Mutating a nanobody against a Bacteroidaceae ASCH domain protein

The target is an ASCH domain-containing protein from Bacteroidaceae, or possibly one domain of it.

Target sequence: MNILLYADIPGLPEYVLLTRKAVTVPAIGDRLRINADRLACKFSRQVLEETPACHCFERNERTESMSVGDFLKECELAVSRREWSYEGGTPCCTLDVEVVEW

Starting nanobody (VHH): AVQLQASGGGFVQPGGSLRLSCAASGFTFSNYIFGWFRQAPGKEREFVSAIGRNPDFTYYADSVKGRFTISRDNSKNTVYLQMNSLRAEDTATYYCAATNEKPYSMYDENQYHYWGQGTQVTVSS

The two are predicted to dock like this:
């Protein structure tokens, strides 16, 4: 049984595909880290590399000088909400995440 | 209802330029993400370019990077595709598409809910 697992990062134009083959999904309150370099989907990696972190996270000198992908490698996230969709025939779960530590 | 009308196609020599337009009506334009797709005869439709609600978010297929530029003008409810350095392999019907839902992938044609009729681009000597 495979679940399409995404993260919803506010400010990005699309959801971030974490894996197409999830067996389980993180629970609300779980911590996670996203390594943009290890994502299988080329387009997901490209979106993360081309988007300035300050478009999605607090604007400062550091977030103005790095991509979302770089920012995510440095931070720890917590799952705040899960949304399920069954419209495409394959279960799809989208995680809302919050930055816990950066 | 959302209506999209693509225009600006035509015949052009290799190395030439064309600018496609996609005029949109029947909705709040600024809430929509737009994409350009193309289909040559006998081939599957393929992604060309996309632009987010924020015009700074632009995306391109590898085959067109550096040659094509997508843009949008919210005051005119229009999306543009500037095509430079055109090649014979760019010959296709070009379609604009739109969605107001955050997509799982901007490259996936199935994420776009509204489609224009297309405009023909022919690159030939």
């Amino acid at each position: 049984m495979n679940i399409l697992l995404y993260a919803d990062i506010p400010g990005l134009p699309e959801y971030v595909l974490l894996t197409r083959k999830a067996v389980t999904v993180p629970a609300i309150g779980d911590r996670l880290r996203i390594n943009a370099d290890r994502l299988a989907c080329k387009f997901s990696r490209q979106v993360l590399e081309e988007t300035p972190a300050c478009h999605c996270f607090e604007r400062n000198e550091r977030t103005e000088s790095m991509s979302v992908g770089d920012f995510l490698k440095e931070c720890e996230l917590a799952v705040s909400r899960r949304e399920w969709s069954y419209e495409g025939g394959t279960p799809c779960c989208t995680l809302d995440v919050e930055v816990v530590e950066w | 209802a959302v209506q999209l009308q693509a225009s600006g196609g035509g015949f052009v020599q290799p190395g030439g330029s064309l600018r496609l337009s996609c005029a949109a009506s029947g909705f709040t334009f600024s809430n929509y993400i737009f994409g350009w797709f193309r289909q040559a005869p006998g081939k599957e439709r393929e992604f060309v370019s996309a632009i987010g609600r924020n015009p700074d978010f632009t995306y391109y297929a590898d085959s067109v990077k550096g040659r094509f530029t997508i843009s949008r003008d919210n005051s005119k409810n229009t999306v543009y595709l500037q095509m430079n350095s055109l090649r014979a392999e760019d010959t296709a019907t070009y379609y604009c598409a739109a969605t107001n839902e955050k997509p799982y992938s901007m490259y996936d044609e199935n994420q776009y809910h509204y489609w224009g009729q297309g405009t023909q681009v022919t690159v030939s000597s």

Numbering runs sequentially along each chain and follows no antibody scheme. All structures and binding effects here are computed; none is measured.

The target's site spans a loop from I9 to Y15, strand residues including Y6, D8 and C92, and a mostly helical stretch from K42 to C56. The nanobody's CDR3 meets the loop, the strands and target F43, while CDR2 and the adjoining framework reach along the helical stretch. Each design is built on, and compared with, the best one so far, called the template.

1. M106→L changes a CDR3 methionine that rests against target P13 and E14 and hydrogen-bonds to E14 through its backbone. The modelled interaction gets stronger, and this design becomes the template. Leucine keeps those contacts and adds target F43, so its branched side chain probably fills the space between loop and helix better.

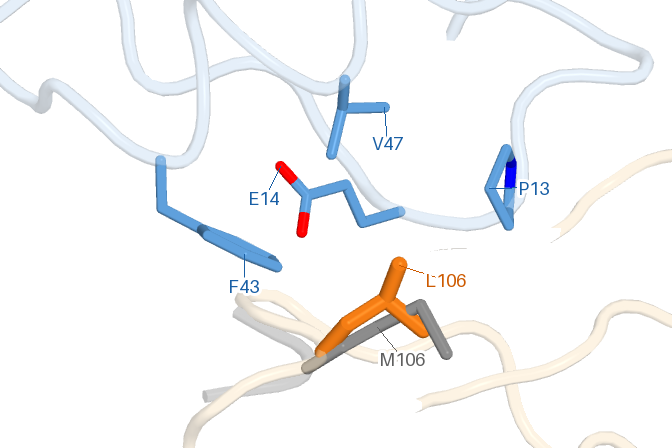
M106→L beside target P13, E14, F43 and V47, with the old side chain gray, the new one orange and target residues blue. Dashes in these pictures mark polar contacts in a single prediction; the description keeps to bonds found in a majority of the models.

2. Y107→I replaces the next CDR3 residue, whose ring lies against target C41 and F43 in the template. Predicted affinity increases greatly, and the mutation is carried forward. Isoleucine touches only F43, so added contacts do not explain the gain. A compact, nonpolar side chain may simply fit beside that ring better than a bulky phenol.

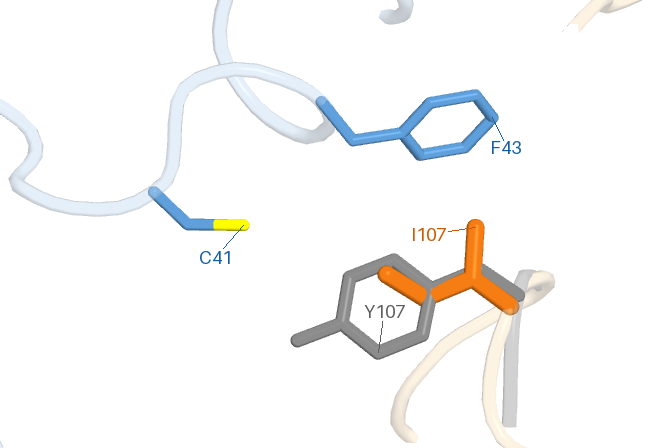
Y107→I with target C41 and F43.

3. F57→Y and L106→V come together. In the template, CDR2's F57 leans on target H55, and L106 touches target P13, E14 and F43. The pair is predicted to destabilize the complex severely and is dropped. Tyrosine adds a hydrogen bond to the H55 backbone, but valine no longer packs against P13 or E14, and nanobody Y59 and Y60 lose hydrogen bonds to target T51 and Q46. Valine may be too short, though this design alone cannot separate the two mutations.

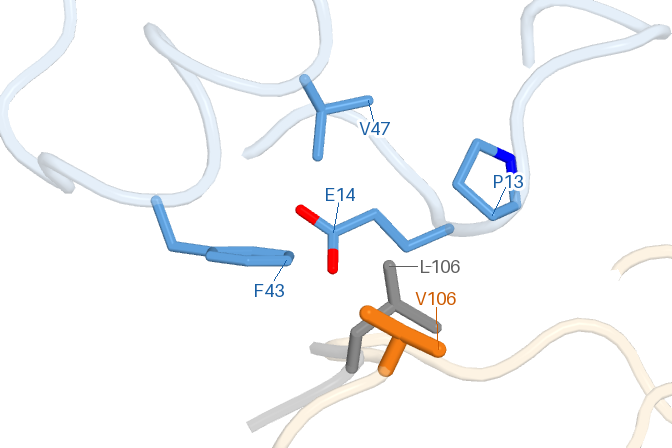
L106→V with target P13, E14, F43 and V47.

4. F57→Y alone adds a hydroxyl to the ring beside target H55. Predicted affinity is about unchanged, and the template stays. Tyrosine keeps the contact and hydrogen-bonds to H55, while nanobody L106 loses its packing against target E14. The new bond may only repay the cost of displacing water. This result points to valine as the main problem in design 3.

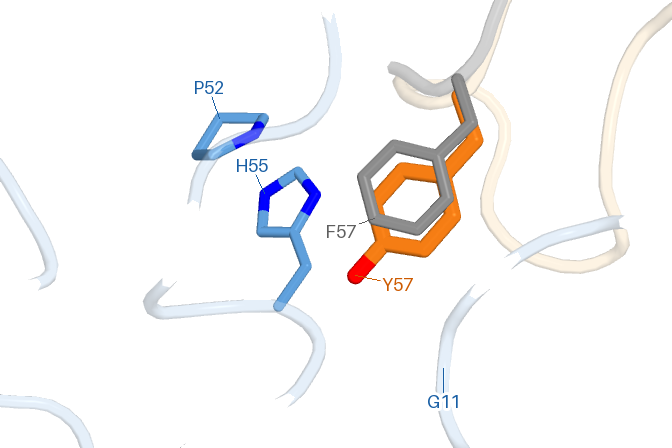
F57→Y with target G11, P52 and H55.

5. F57→Y, next to target H55, is now paired with Y104→N in CDR3, where tyrosine covers target Y6, Y15 and C92. The modelled interaction gets weaker, so neither is kept. Y57 bonds to the H55 backbone, while asparagine reaches only Y6. Since F57→Y alone makes little difference, the small, polar asparagine probably costs useful packing on this aromatic patch.

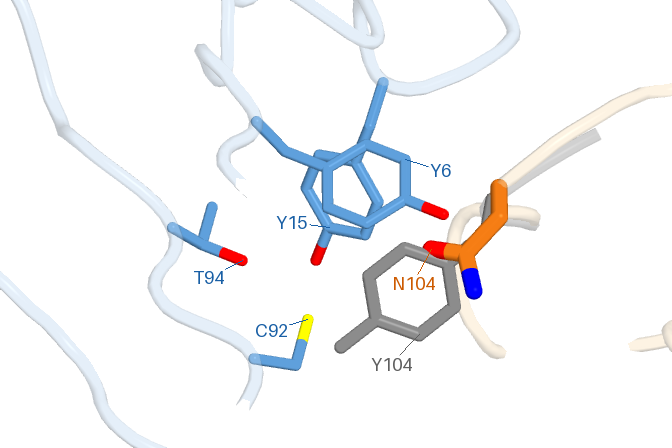
Y104→N with target Y6, Y15, C92 and T94.

6. Q111→D puts a negative charge at a CDR3 position with no lasting target contact. The modelled interaction holds roughly steady, and the template keeps glutamine. Aspartate makes no consistent contact either, which is probably why the swap matters so little.

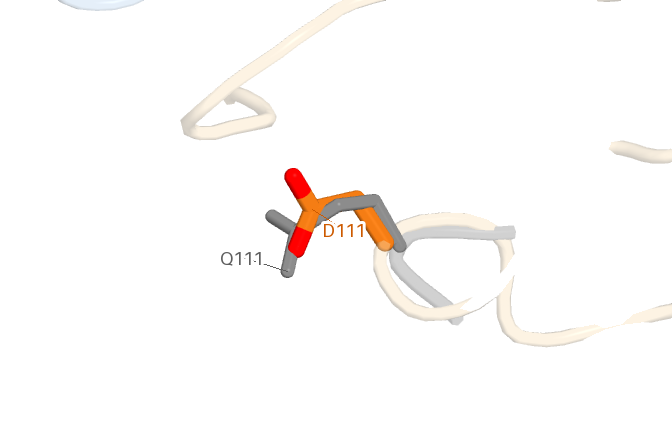
Q111→D, with no target residue near enough to draw.

7. Y104→L exchanges the ring lying on target Y6, Y15 and C92 for an aliphatic side chain. This is expected neither to help nor to hurt, and the template is retained. Leucine gives up C92 but still meets both tyrosines, suggesting that hydrophobic cover of those two matters more than an aromatic ring.

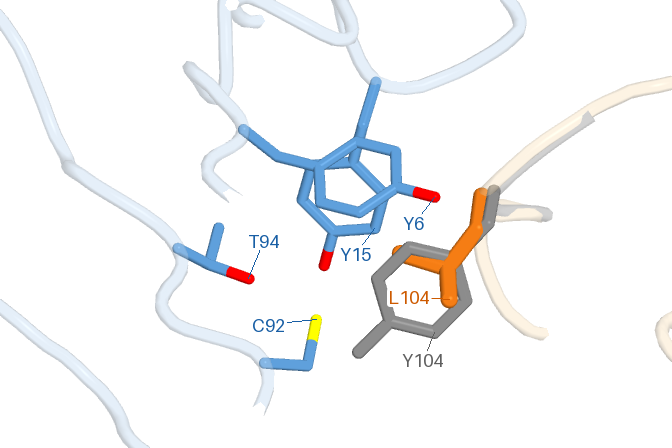
Y104→L with target Y6, Y15, C92 and T94.

8. Y104→R and I107→Y alter the CDR3 residues facing the target's Y6, Y15 and C92 patch and its F43, respectively. Predicted affinity decreases sharply, and both are discarded. Arginine still touches Y6 and Y15, and tyrosine touches F43. Undoing the favorable mutation of design 2 likely contributes, and a charge on the aromatic patch may too, but their shares are unknown.

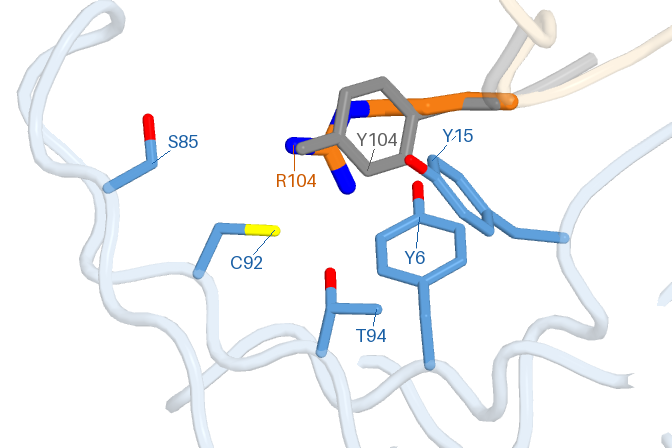
Y104→R with target Y6, Y15, S85, C92 and T94.

9. K102→Y replaces a CDR3 lysine that forms a salt bridge with target D8, hydrogen-bonds to the backbone of target I9 and L12, and lies along P13, E14 and Y15. The mutation is expected to hurt badly, so lysine stays. The variant cannot be placed reliably on the target, leaving its contacts unknown. Tyrosine presumably cannot replace an ammonium group that satisfies both an acid and backbone carbonyls.

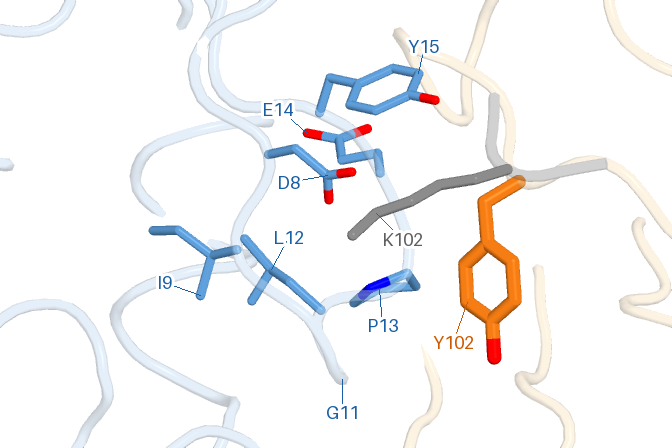
K102→Y laid onto the template's pose, with target D8, I9 and G11 through Y15.

10. Y104→M and S105→K change neighbors in CDR3: the tyrosine sits on target Y6, Y15 and C92, and the serine just grazes target E14. The modelled interaction gets much weaker, and the design is set aside. Methionine keeps Y6 and Y15, as leucine does, while lysine lands near target R20. Repulsion between these positive charges is a plausible cause, although neither mutation is tested alone.

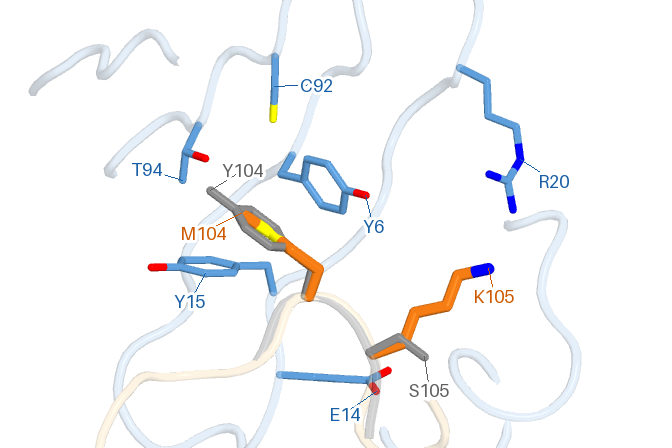
Y104→M and S105→K with target Y6, E14, Y15, R20 and C92.

11. I107→L swaps the side chain against target F43 for its isomer. Predicted affinity stays about level, and isoleucine remains in the template. Leucine also meets F43, though nanobody K102 loses its packing against target P13. The position seems to accept either branching pattern in a nonpolar residue of this size.

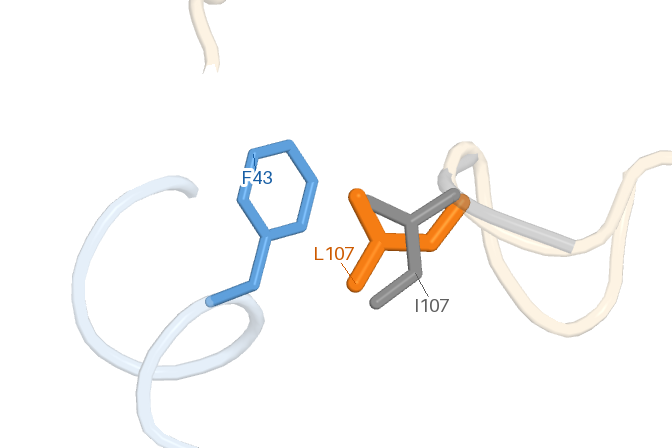
I107→L with target F43.

12. Y104→L is combined with I107→R, changing the residue on target Y6, Y15 and C92 and the one on target F43. Together they are predicted to destabilize the complex greatly, and the template stands. Leucine holds both tyrosines, and arginine still reaches F43. Because Y104→L alone is tolerated, arginine is the likely cause, perhaps because its charge is poorly solvated beside the nonpolar ring.

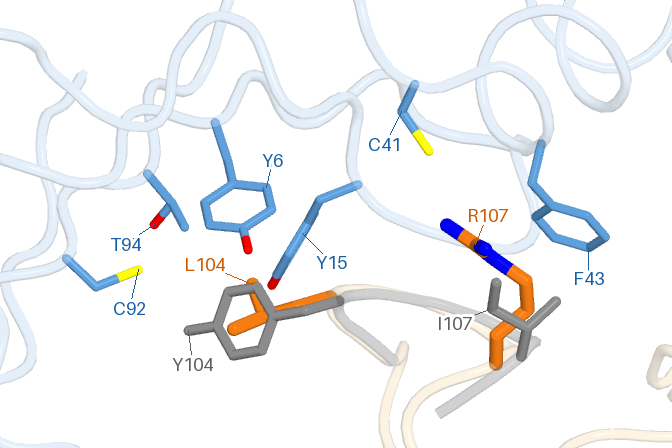
Y104→L and I107→R with target Y6, Y15, C41, F43 and C92.

13. S105→N enlarges the CDR3 serine that brushes target E14. Predicted affinity decreases, so serine is kept. Asparagine touches E14 just as lightly, and the contacts do not explain the loss. A small residue may better suit the shape of CDR3 here.

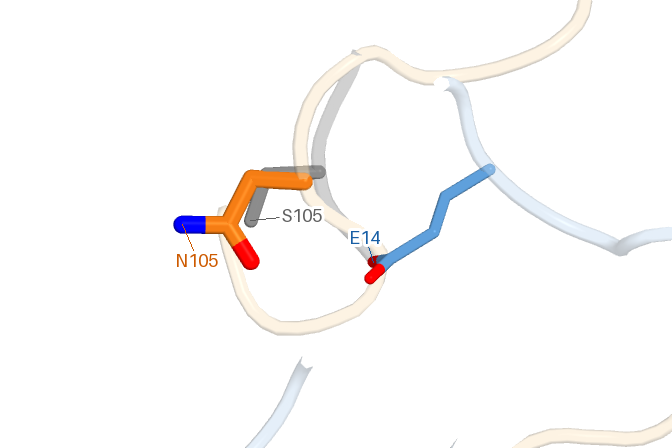
S105→N with target E14.

14. K102→F puts a nonpolar ring in place of the lysine that pairs with target D8 and bonds to the target loop's backbone. The modelled interaction gets far weaker, and the mutation is rejected. As with tyrosine, no dependable binding arrangement emerges. Both results suggest that hydrophobic bulk cannot substitute for lysine's charge and hydrogen bonds.

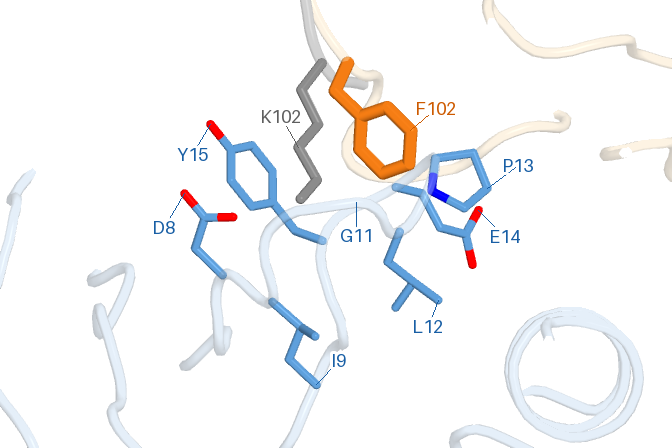
K102→F laid onto the template's pose, with target D8, I9 and G11 through Y15.

15. T58→I changes a CDR2 threonine that skims target E50, and E101→K reverses a CDR3 charge with no persistent target contact. The pair is predicted to stabilize the complex and becomes the template. Neither new side chain steadily touches the target, but nanobody F57 now also rests on target G11, P13 and T51. The effect looks indirect: isoleucine may reposition its neighbor, or lysine may complement the site's acidic residues from a distance. Neither can be credited separately.

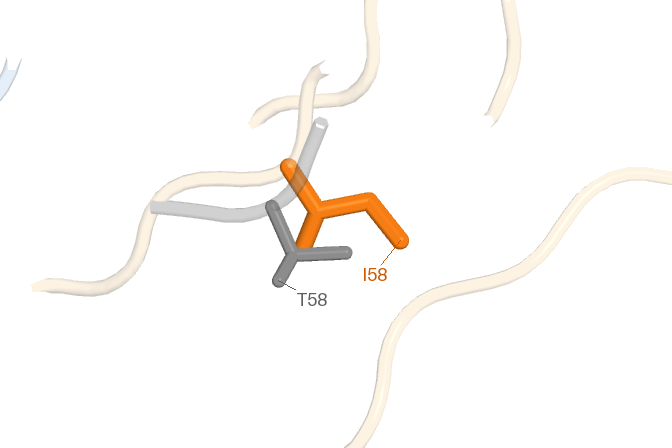
T58→I, with no target residue near enough to draw.

16. D56→S shortens a CDR2 aspartate that lies against target H55. Predicted affinity is essentially the same, and the template keeps aspartate. Serine makes only glancing contact with H55, suggesting that aspartate's charge and packing add little here.

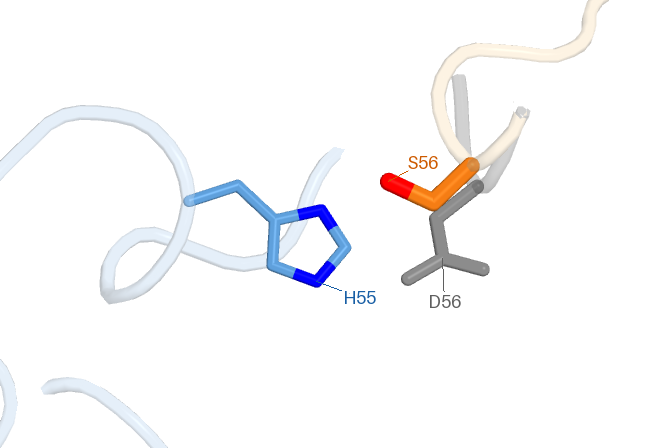
D56→S with target H55.

The best overall is design 15, which carries T58→I, E101→K, M106→L and Y107→I. Its interface is modelled with confidence, and its predicted affinity is far above that of the starting nanobody.

Final sequence: AVQLQASGGGFVQPGGSLRLSCAASGFTFSNYIFGWFRQAPGKEREFVSAIGRNPDFIYYADSVKGRFTISRDNSKNTVYLQMNSLRAEDTATYYCAATNKKPYSLIDENQYHYWGQGTQVTVSS

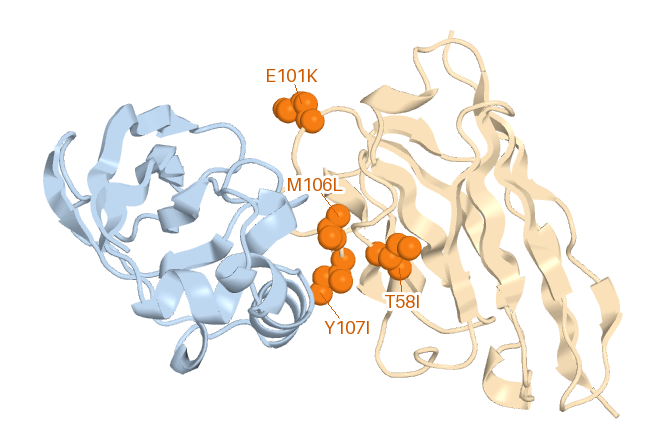
The final complex, with the target pale blue, the nanobody pale orange and side chains that differ from the start as orange spheres.

The predictions favor a binder that keeps lysine at 102, where it engages target D8 and the loop backbone; both aromatic replacements are expected to hurt greatly. They also favor medium-sized aliphatic residues around target F43. At binder position 106 that means leucine, which reaches both loop and helix, over methionine or, apparently, valine. At 107 it means isoleucine or leucine, avoiding tyrosine and probably arginine.

Binder position 104 appears to need a hydrophobic side chain large enough to cover target Y6 and Y15, such as tyrosine or leucine. Position 105 is best left as serine, since asparagine lowers predicted affinity and a positive charge risks repelling target R20.

Along the helical stretch, the favored model spreads nanobody F57 between target P13 and H55, hydrogen-bonds nanobody Y59 to target T51, and pairs framework D62 and K65 with target K42 and E50. An added hydroxyl at binder position 57 brings no predicted gain, nor do the swaps tried at 56 and 111. The binder's I58 and K101 are favored as a pair, even though neither holds the target directly.